# Mutating an antibody against a mycobacterial monooxygenase

A lysine stands out on one loop of the antibiotic biosynthesis monooxygenase from *Mycolicibacterium bacteremicum*, a positive charge beside a stretch rich in proline, leucine and alanine. This site is the target of an antibody Fv.

Target sequence: MSVTVLLELRFQPDAVDRAREVMGRALTDTRAFAGNVVTDVLIDEDDETHWIIYEVWESVDHDEAYRAFRAGEGKLTDLPPLLAAPPNKTRYTTSDV

Starting design: VH: EVKLVESEGGLVQPGSSMKFSCTASGFTFEDYWMAWVRQVPGKGLEWVANIFSGGSWIDYLDSLKSRFIISRDNAKNILYLQMSSLKSEDTATYYCARSASAIFLGYWGQGTTLTVSS VL: DIVMTQSQKFMSTSVGDRVSVTCKASQNIEFFLAWYQQKPGQSPKALIYSDESQHSGVPDRFTGSGSGTDFTLTINNVQSEDLAYFCQQTAQTGLTFGGGTKLEIK

Predicted starting complex, target first:
Amino acid sequence: MSVTVLLELRFQPDAVDRAREVMGRALTDTRAFAGNVVTDVLIDEDDETHWIIYEVWESVDHDEAYRAFRAGEGKLTDLPPLLAAPPNKTRYTTSDV
Amino acid sequence: EVKLVESEGGLVQPGSSMKFSCTASGFTFEDYWMAWVRQVPGKGLEWVANIFSGGSWIDYLDSLKSRFIISRDNAKNILYLQMSSLKSEDTATYYCARSASAIFLGYWGQGTTLTVSS
Amino acid sequence: DIVMTQSQKFMSTSVGDRVSVTCKASQNIEFFLAWYQQKPGQSPKALIYSDESQHSGVPDRFTGSGSGTDFTLTINNVQSEDLAYFCQQTAQTGLTFGGGTKLEIK
Repeated sequence: MSVTVLLELRFQPDAVDRAREVMGRALTDTRAFAGNVVTDVLIDEDDETHWIIYEVWESVDHDEAYRAFRAGEGKLTDLPPLLAAPPNKTRYTTSDV
Repeated sequence: EVKLVESEGGLVQPGSSMKFSCTASGFTFEDYWMAWVRQVPGKGLEWVANIFSGGSWIDYLDSLKSRFIISRDNAKNILYLQMSSLKSEDTATYYCARSASAIFLGYWGQGTTLTVSS
Repeated sequence: DIVMTQSQKFMSTSVGDRVSVTCKASQNIEFFLAWYQQKPGQSPKALIYSDESQHSGVPDRFTGSGSGTDFTLTINNVQSEDLAYFCQQTAQTGLTFGGGTKLEIK
């Protein structure tokens, strides 16, 4: 059963150009990772420092394998210095309402 | 030199209010994320609240949201913590802290002690 | 909330030793983990952020490692005086601290 993940990122004001660079490289790996259905970058039209990464995974297990990759060999050490707040990640199931 | 100086602590009764201030110097205050962290005597550290530069992004420990207000005055280089409806469990040393290059608290004040006792 | 557990509250060691302080998260926090040092009667001092990155001015003898749920602060060439070490998750709001580990230097 597929799952949707919303990853909220808030970048420091002067870090947006660097964030585009870092996230562009990172999300190439994300889109190629086993079980990724789609990964989109949504940027708040009123605040360019406020991003939502919209991800759909084929299953919870695929999402968790991806998280394990990012905890280990896929670690994004260039990302934390750009953030103004902790990442906020929430996993959802899709409804037919 | 980064310097953070908390205002004087005190002894108050349950149900009282108190406001701490933290005067900052040695850096461009408005560029940095600021926080309050507390430590119960003989115990660990607990994050209380934080405020992003410019004051537009504020987070609280969930249990404190209704009673504590963090704020900052970037013109005066002062961080504030307004505390209301104080309880005995709020007894702690309160630290003013500044972010570093990432989400962590790179610089800390010396702390100020609040005692809430009937 | 994410619970951070430091299972050893006290550790005995000697000056010059190599010591490992452990920290366990209740859920996967990837590498969003910081370490702090606190001396008696003093405020905490930042050592490590993002699991392995040293804060400015921190000696190389402090190194962080681990990922996911299990993290370690390695202290080489332990110096004199009792010191406490705290971990903190930086993966989400709450910014939870571990309970601390105190080194007893003999």

Every structure and binding change here is computed, not measured. HC and LC mark the antibody's heavy and light chains, each numbered sequentially. Each candidate is compared with the parent sequence, the best design so far.

## HC S101H and LC L95R

Would the HC S101H, LC L95R candidate bind the target better or worse than the parent sequence?

Result: Far worse, by prediction. HC S101 in CDR-H3 grazes target Q12, P80 and P81, and LC L95 in CDR-L3 grazes target P86. The candidate has no reliable placement. Bulk or charge may suit these prolines poorly, but neither mutation can be singled out.

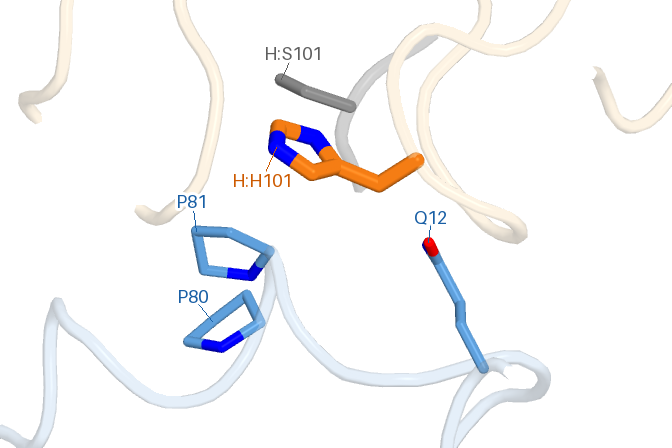
HC S101H near target Q12, P80 and P81, with the old side chain gray, the new one orange and target residues blue. Dashes in these pictures mark polar contacts in a single prediction; the text counts only contacts that most of the models share.

## HC F52A and HC A102I

What would you expect HC F52A with HC A102I to do to binding strength, if anything?

Result: Probably weaken it greatly. HC F52 in CDR-H2 rests against target P13 and A84, and HC A102 in CDR-H3 against target P80. The model cannot place the candidate with confidence. Losing the ring, crowding the proline, or both could be responsible.

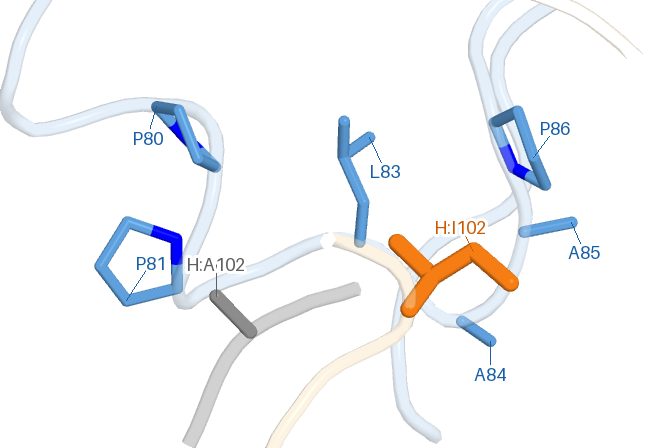
HC A102I laid onto the parent's pose, with target P80, P81 and L83 to P86.

## LC S53R

With LC S53R, is predicted binding tightened or loosened?

Result: Seemingly neither. The CDR-L2 serine has no lasting target contact, whereas arginine hydrogen-bonds to the backbone of target T77. HC W33 also gains contact and a backbone hydrogen bond with target A84. These additions bring no evident benefit.

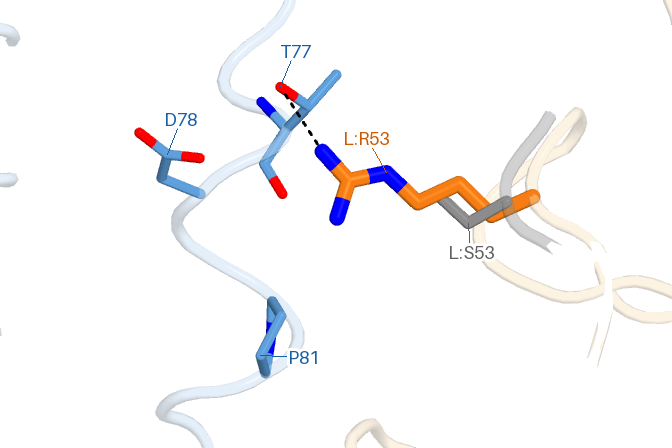
LC S53R near target T77, D78 and P81.

## LC T93Y

Is the interaction likely to be reinforced by LC T93Y?

Result: No, it is predicted to stay about the same. The CDR-L3 threonine only brushes target P86. Tyrosine lies against target P86 and N88 and hydrogen-bonds to target E8, so this position seems to tolerate a ring without needing one.

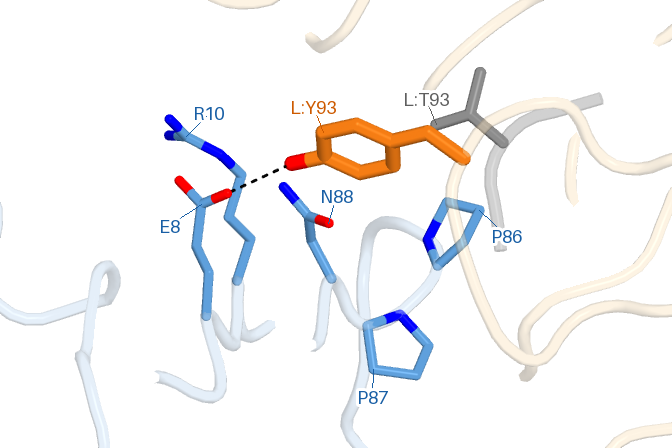
LC T93Y with target E8, R10, P86, P87 and N88.

## HC I103Y

Would the HC I103Y candidate bind better or worse than the parent sequence?

Result: Far worse, the model predicts. The CDR-H3 isoleucine nestles against target L83, A84, A85 and P86. With tyrosine, no dependable pose emerges, suggesting that this nonpolar patch cannot accommodate a long ring with a polar tip.

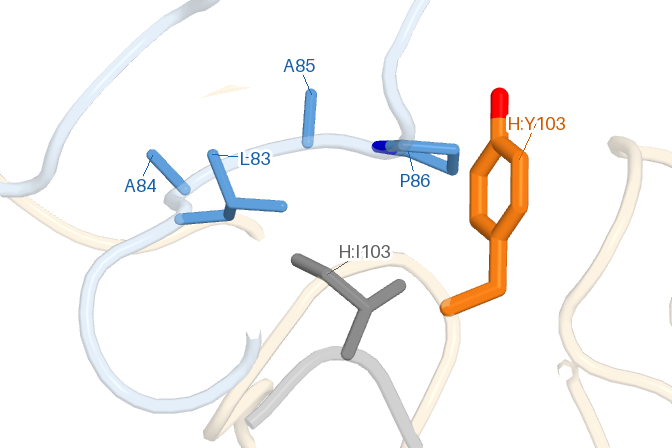
HC I103Y beside target L83 to P86.

## HC D31S

What would you expect HC D31S to do to binding strength?

Result: Probably nothing. Neither side chain at this CDR-H1 position keeps in touch with the target. Elsewhere, LC E30 loses contact with target R70, at no apparent cost.

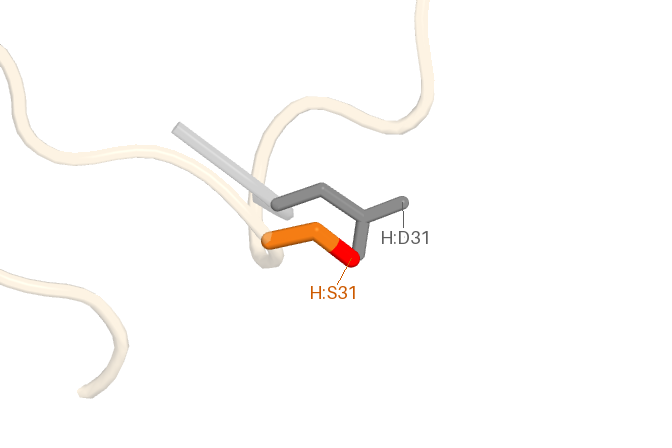
HC D31S, with no target residue close enough to draw.

## LC E30Y and LC D51Q

With LC E30Y and LC D51Q, is predicted binding tightened or loosened?

Result: Loosened, by the look of it. LC E30 in CDR-L1 leans on target R70 and A71, while LC D51 in CDR-L2 forms a salt bridge with target K75. The candidate's pose is uncertain. Removing two acids from a basic neighborhood is a plausible cause, though their shares cannot be separated.

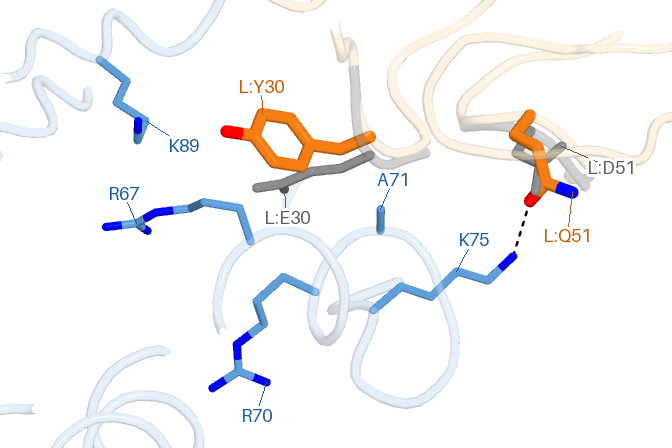
LC E30Y and LC D51Q with target R67, R70, A71, K75 and K89.

## HC F52N

Is the interaction likely to be reinforced by HC F52N?

Result: No, it is predicted to be undermined. Phenylalanine covers target P13 and A84, whereas the asparagine candidate has no trustworthy placement. Like the earlier alanine, asparagine lacks the broad nonpolar face that this spot appears to need.

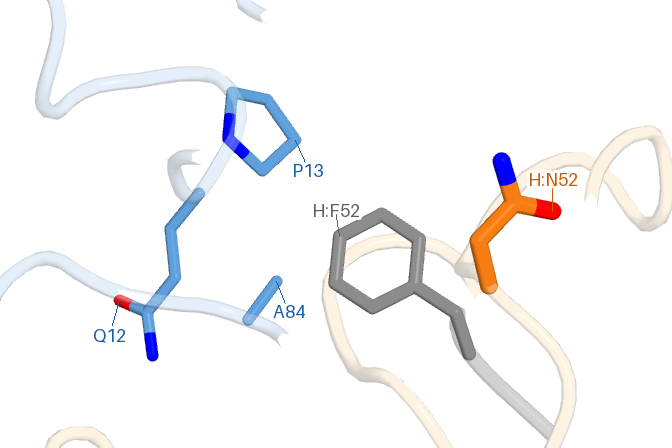
HC F52N near target Q12, P13 and A84.

## HC A102V

Would the HC A102V candidate bind better or worse than the parent sequence?

Result: Worse, by prediction. Alanine already touches target P80, and valine leaves the pose unresolved. Even two extra methyl groups seem too much here, which suggests that isoleucine was also a burden.

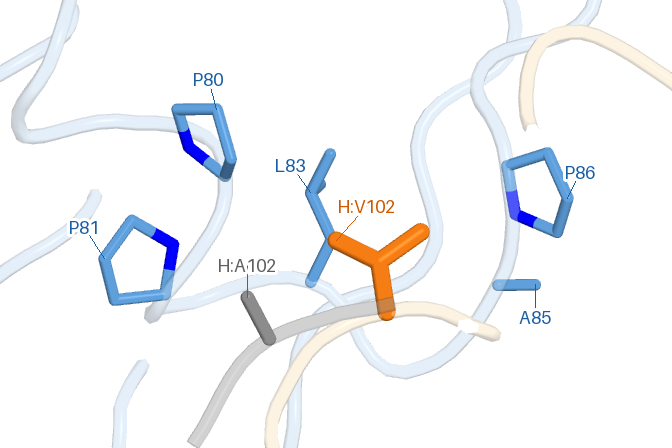
HC A102V with target P80, P81, L83, A85 and P86.

## HC S53D and LC F31L

What would you expect HC S53D with LC F31L to do to binding strength?

Result: Probably strengthen it greatly, and this candidate becomes the parent sequence. HC position 53 in CDR-H2 makes no stable target contact before or after. In CDR-L1, leucine keeps phenylalanine's contacts with target K75, T77 and P80 but leaves L76.

Nearby, LC F32 reaches target L83, and LC N28 hydrogen-bonds to the backbone of target R67. LC E30 and LC S67 stop resting on target A71, and LC E52 loses its salt bridge to target K75. The smaller leucine may let the loops settle differently, but neither mutation is tested alone.

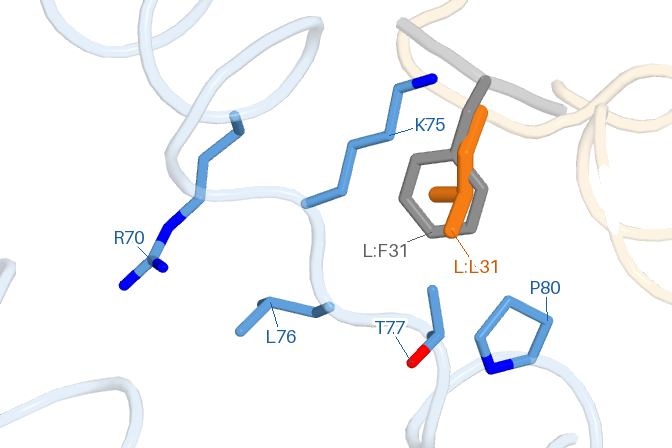
LC F31L with target R70, K75, L76, T77 and P80.

## HC A102W

With HC A102W, is predicted binding tightened or loosened?

Result: Greatly loosened, it appears. The largest side chain replaces alanine against target P80, and no convincing pose remains. As with valine, lack of room is the likely explanation.

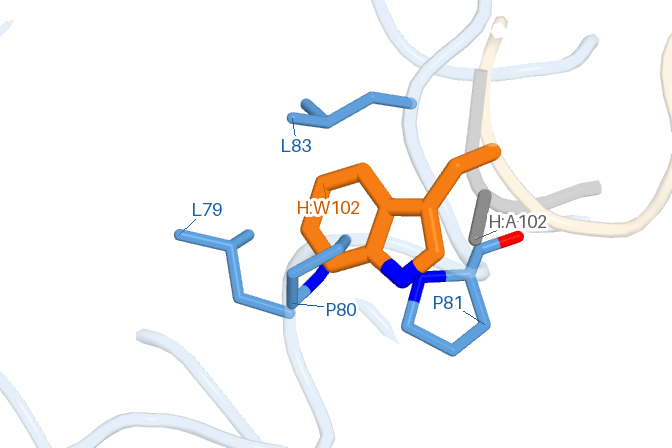
HC A102W laid onto the parent's pose, with target L79, P80, P81 and L83.

## HC A100G and HC A102G

Is the interaction likely to be reinforced by HC A100G with HC A102G?

Result: Yes, it is predicted to be reinforced, and both mutations enter the parent sequence. HC position 100 stays clear of the target. HC G102 trades alanine's contact with target P80 for glancing approaches to Q12, P80, P81 and L83. Reduced crowding would fit the other results at this position, though a more flexible CDR-H3, from either glycine, could also contribute.

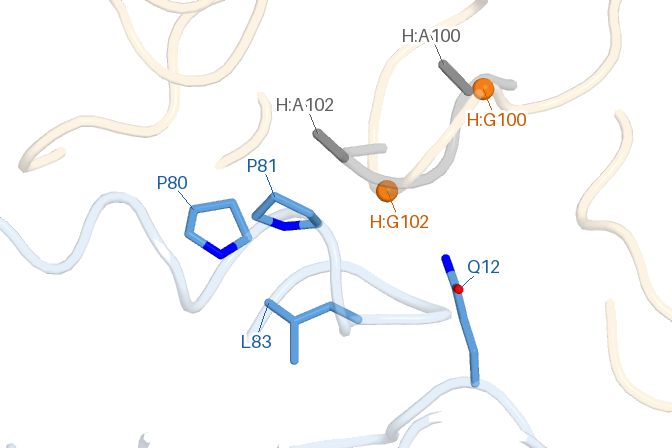
HC A100G and HC A102G near target Q12, P80, P81 and L83.

## HC G100Q and HC S101Q

Would the HC G100Q, HC S101Q candidate bind better or worse than the parent sequence?

Result: Far worse, in the model. HC position 100 still makes no steady contact. Where HC S101 skims target P81, glutamine skims Q12, P81 and L83, and the antibody adopts a different pose. Together, the longer side chains may disturb how CDR-H3 sits.

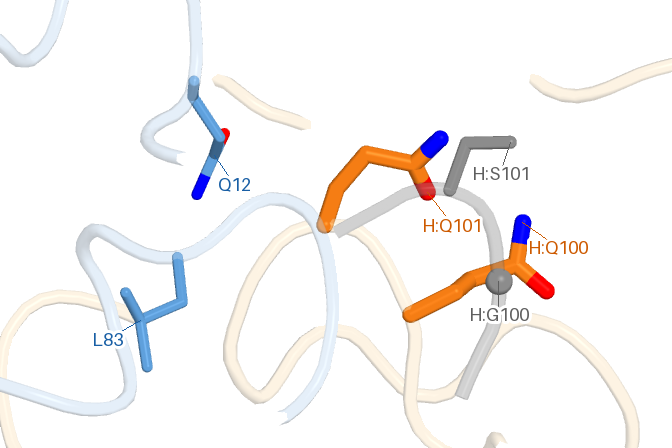
HC G100Q and HC S101Q near target Q12 and L83, with the old binder laid onto the new pose.

## LC D51N

What would you expect LC D51N to do to binding strength?

Result: Probably weaken it greatly. Aspartate pairs with target K75, while asparagine, similar in shape but neutral, yields no reliable pose. This points to the charge itself, consistent with the earlier candidate carrying glutamine here.

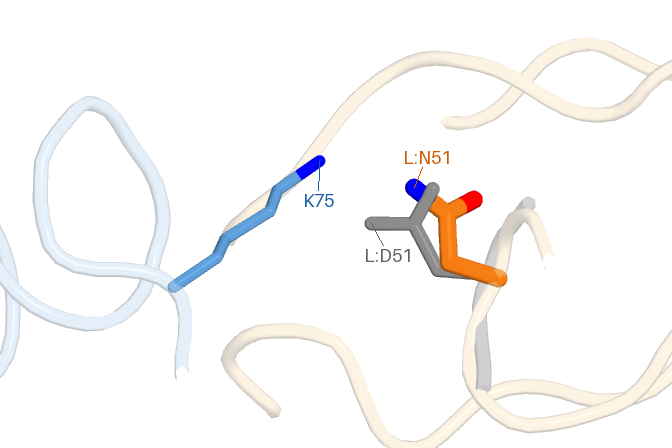
LC D51N laid onto the parent's pose, beside target K75.

## HC I103V

With HC I103V, is predicted binding tightened or loosened?

Result: Tightened, by the look of it, so valine joins the parent sequence. It keeps isoleucine's contacts with target L83, A85 and P86 while giving up A84. Taken with the tyrosine result, this suggests that a compact hydrophobic side chain fits best.

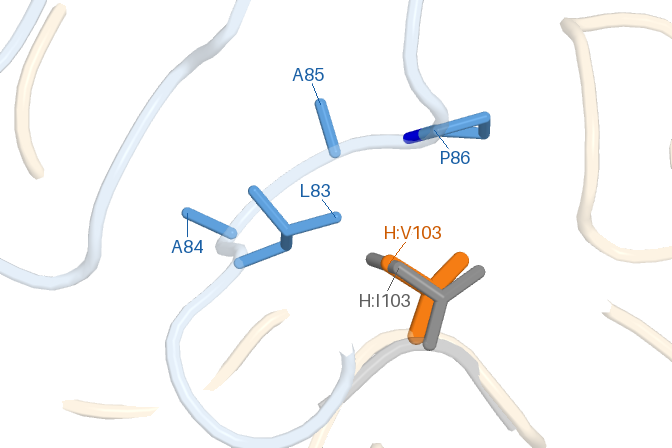
HC I103V beside target L83 to P86.

## LC T90A

Is the interaction likely to be reinforced by LC T90A?

Result: No, it is predicted to be badly undermined. Threonine and alanine in CDR-L3 both just graze target P86 and P87. HC D31 gains contact with target P13, and HC W33 with target A84 and A85, while LC N28 loses its hydrogen bond to target R67. These shifts do not readily explain so large a drop.

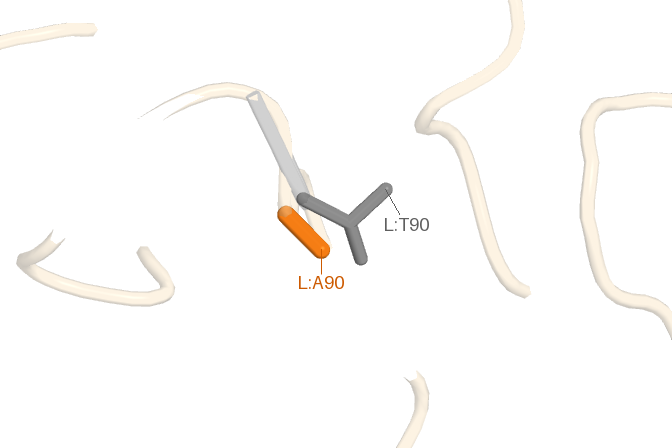
LC T90A, with no target residue close enough to draw.

## The final design

The best design carries HC S53D, A100G, A102G and I103V, plus LC F31L. It is predicted to bind far better than the starting design, with a confidently modelled interface.

Final design: VH: EVKLVESEGGLVQPGSSMKFSCTASGFTFEDYWMAWVRQVPGKGLEWVANIFDGGSWIDYLDSLKSRFIISRDNAKNILYLQMSSLKSEDTATYYCARSGSGVFLGYWGQGTTLTVSS VL: DIVMTQSQKFMSTSVGDRVSVTCKASQNIELFLAWYQQKPGQSPKALIYSDESQHSGVPDRFTGSGSGTDFTLTINNVQSEDLAYFCQQTAQTGLTFGGGTKLEIK

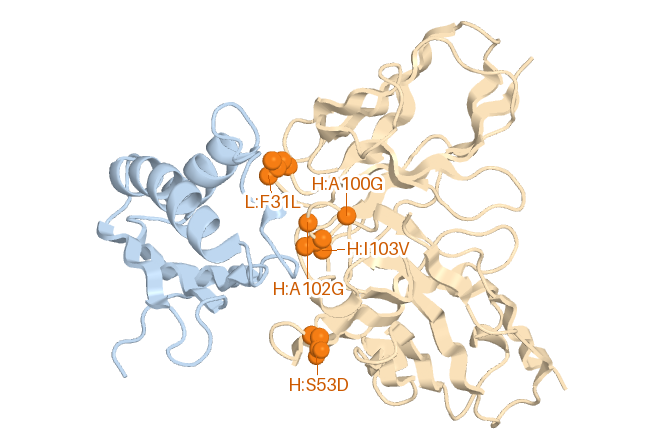
The final complex, target pale blue and binder pale orange, with side chains that differ from the start as orange spheres.

## What this target wants

The predictions favor a negative charge at LC 51 for target K75, a broad nonpolar side chain at HC 52 over target P13 and A84, and a compact hydrophobe at HC 103 against target L83, A85 and P86. They also favor very little bulk at HC 102 and, for unclear reasons, threonine over alanine at LC 90.

In the final model, LC L31 and LC F32 flank target P80, HC W57 meets target R10 and A85, LC L95 rests on target P86, and LC N28 hydrogen-bonds to target R67. Leucine at LC 31 and the CDR-H3 glycines are supported only as parts of paired mutations.

The predictions argue against neutralizing LC D51, shrinking HC F52 or adding bulk at HC 100 to 103. Extra contacts alone, as at LC 53 and LC 93, bring no predicted gain.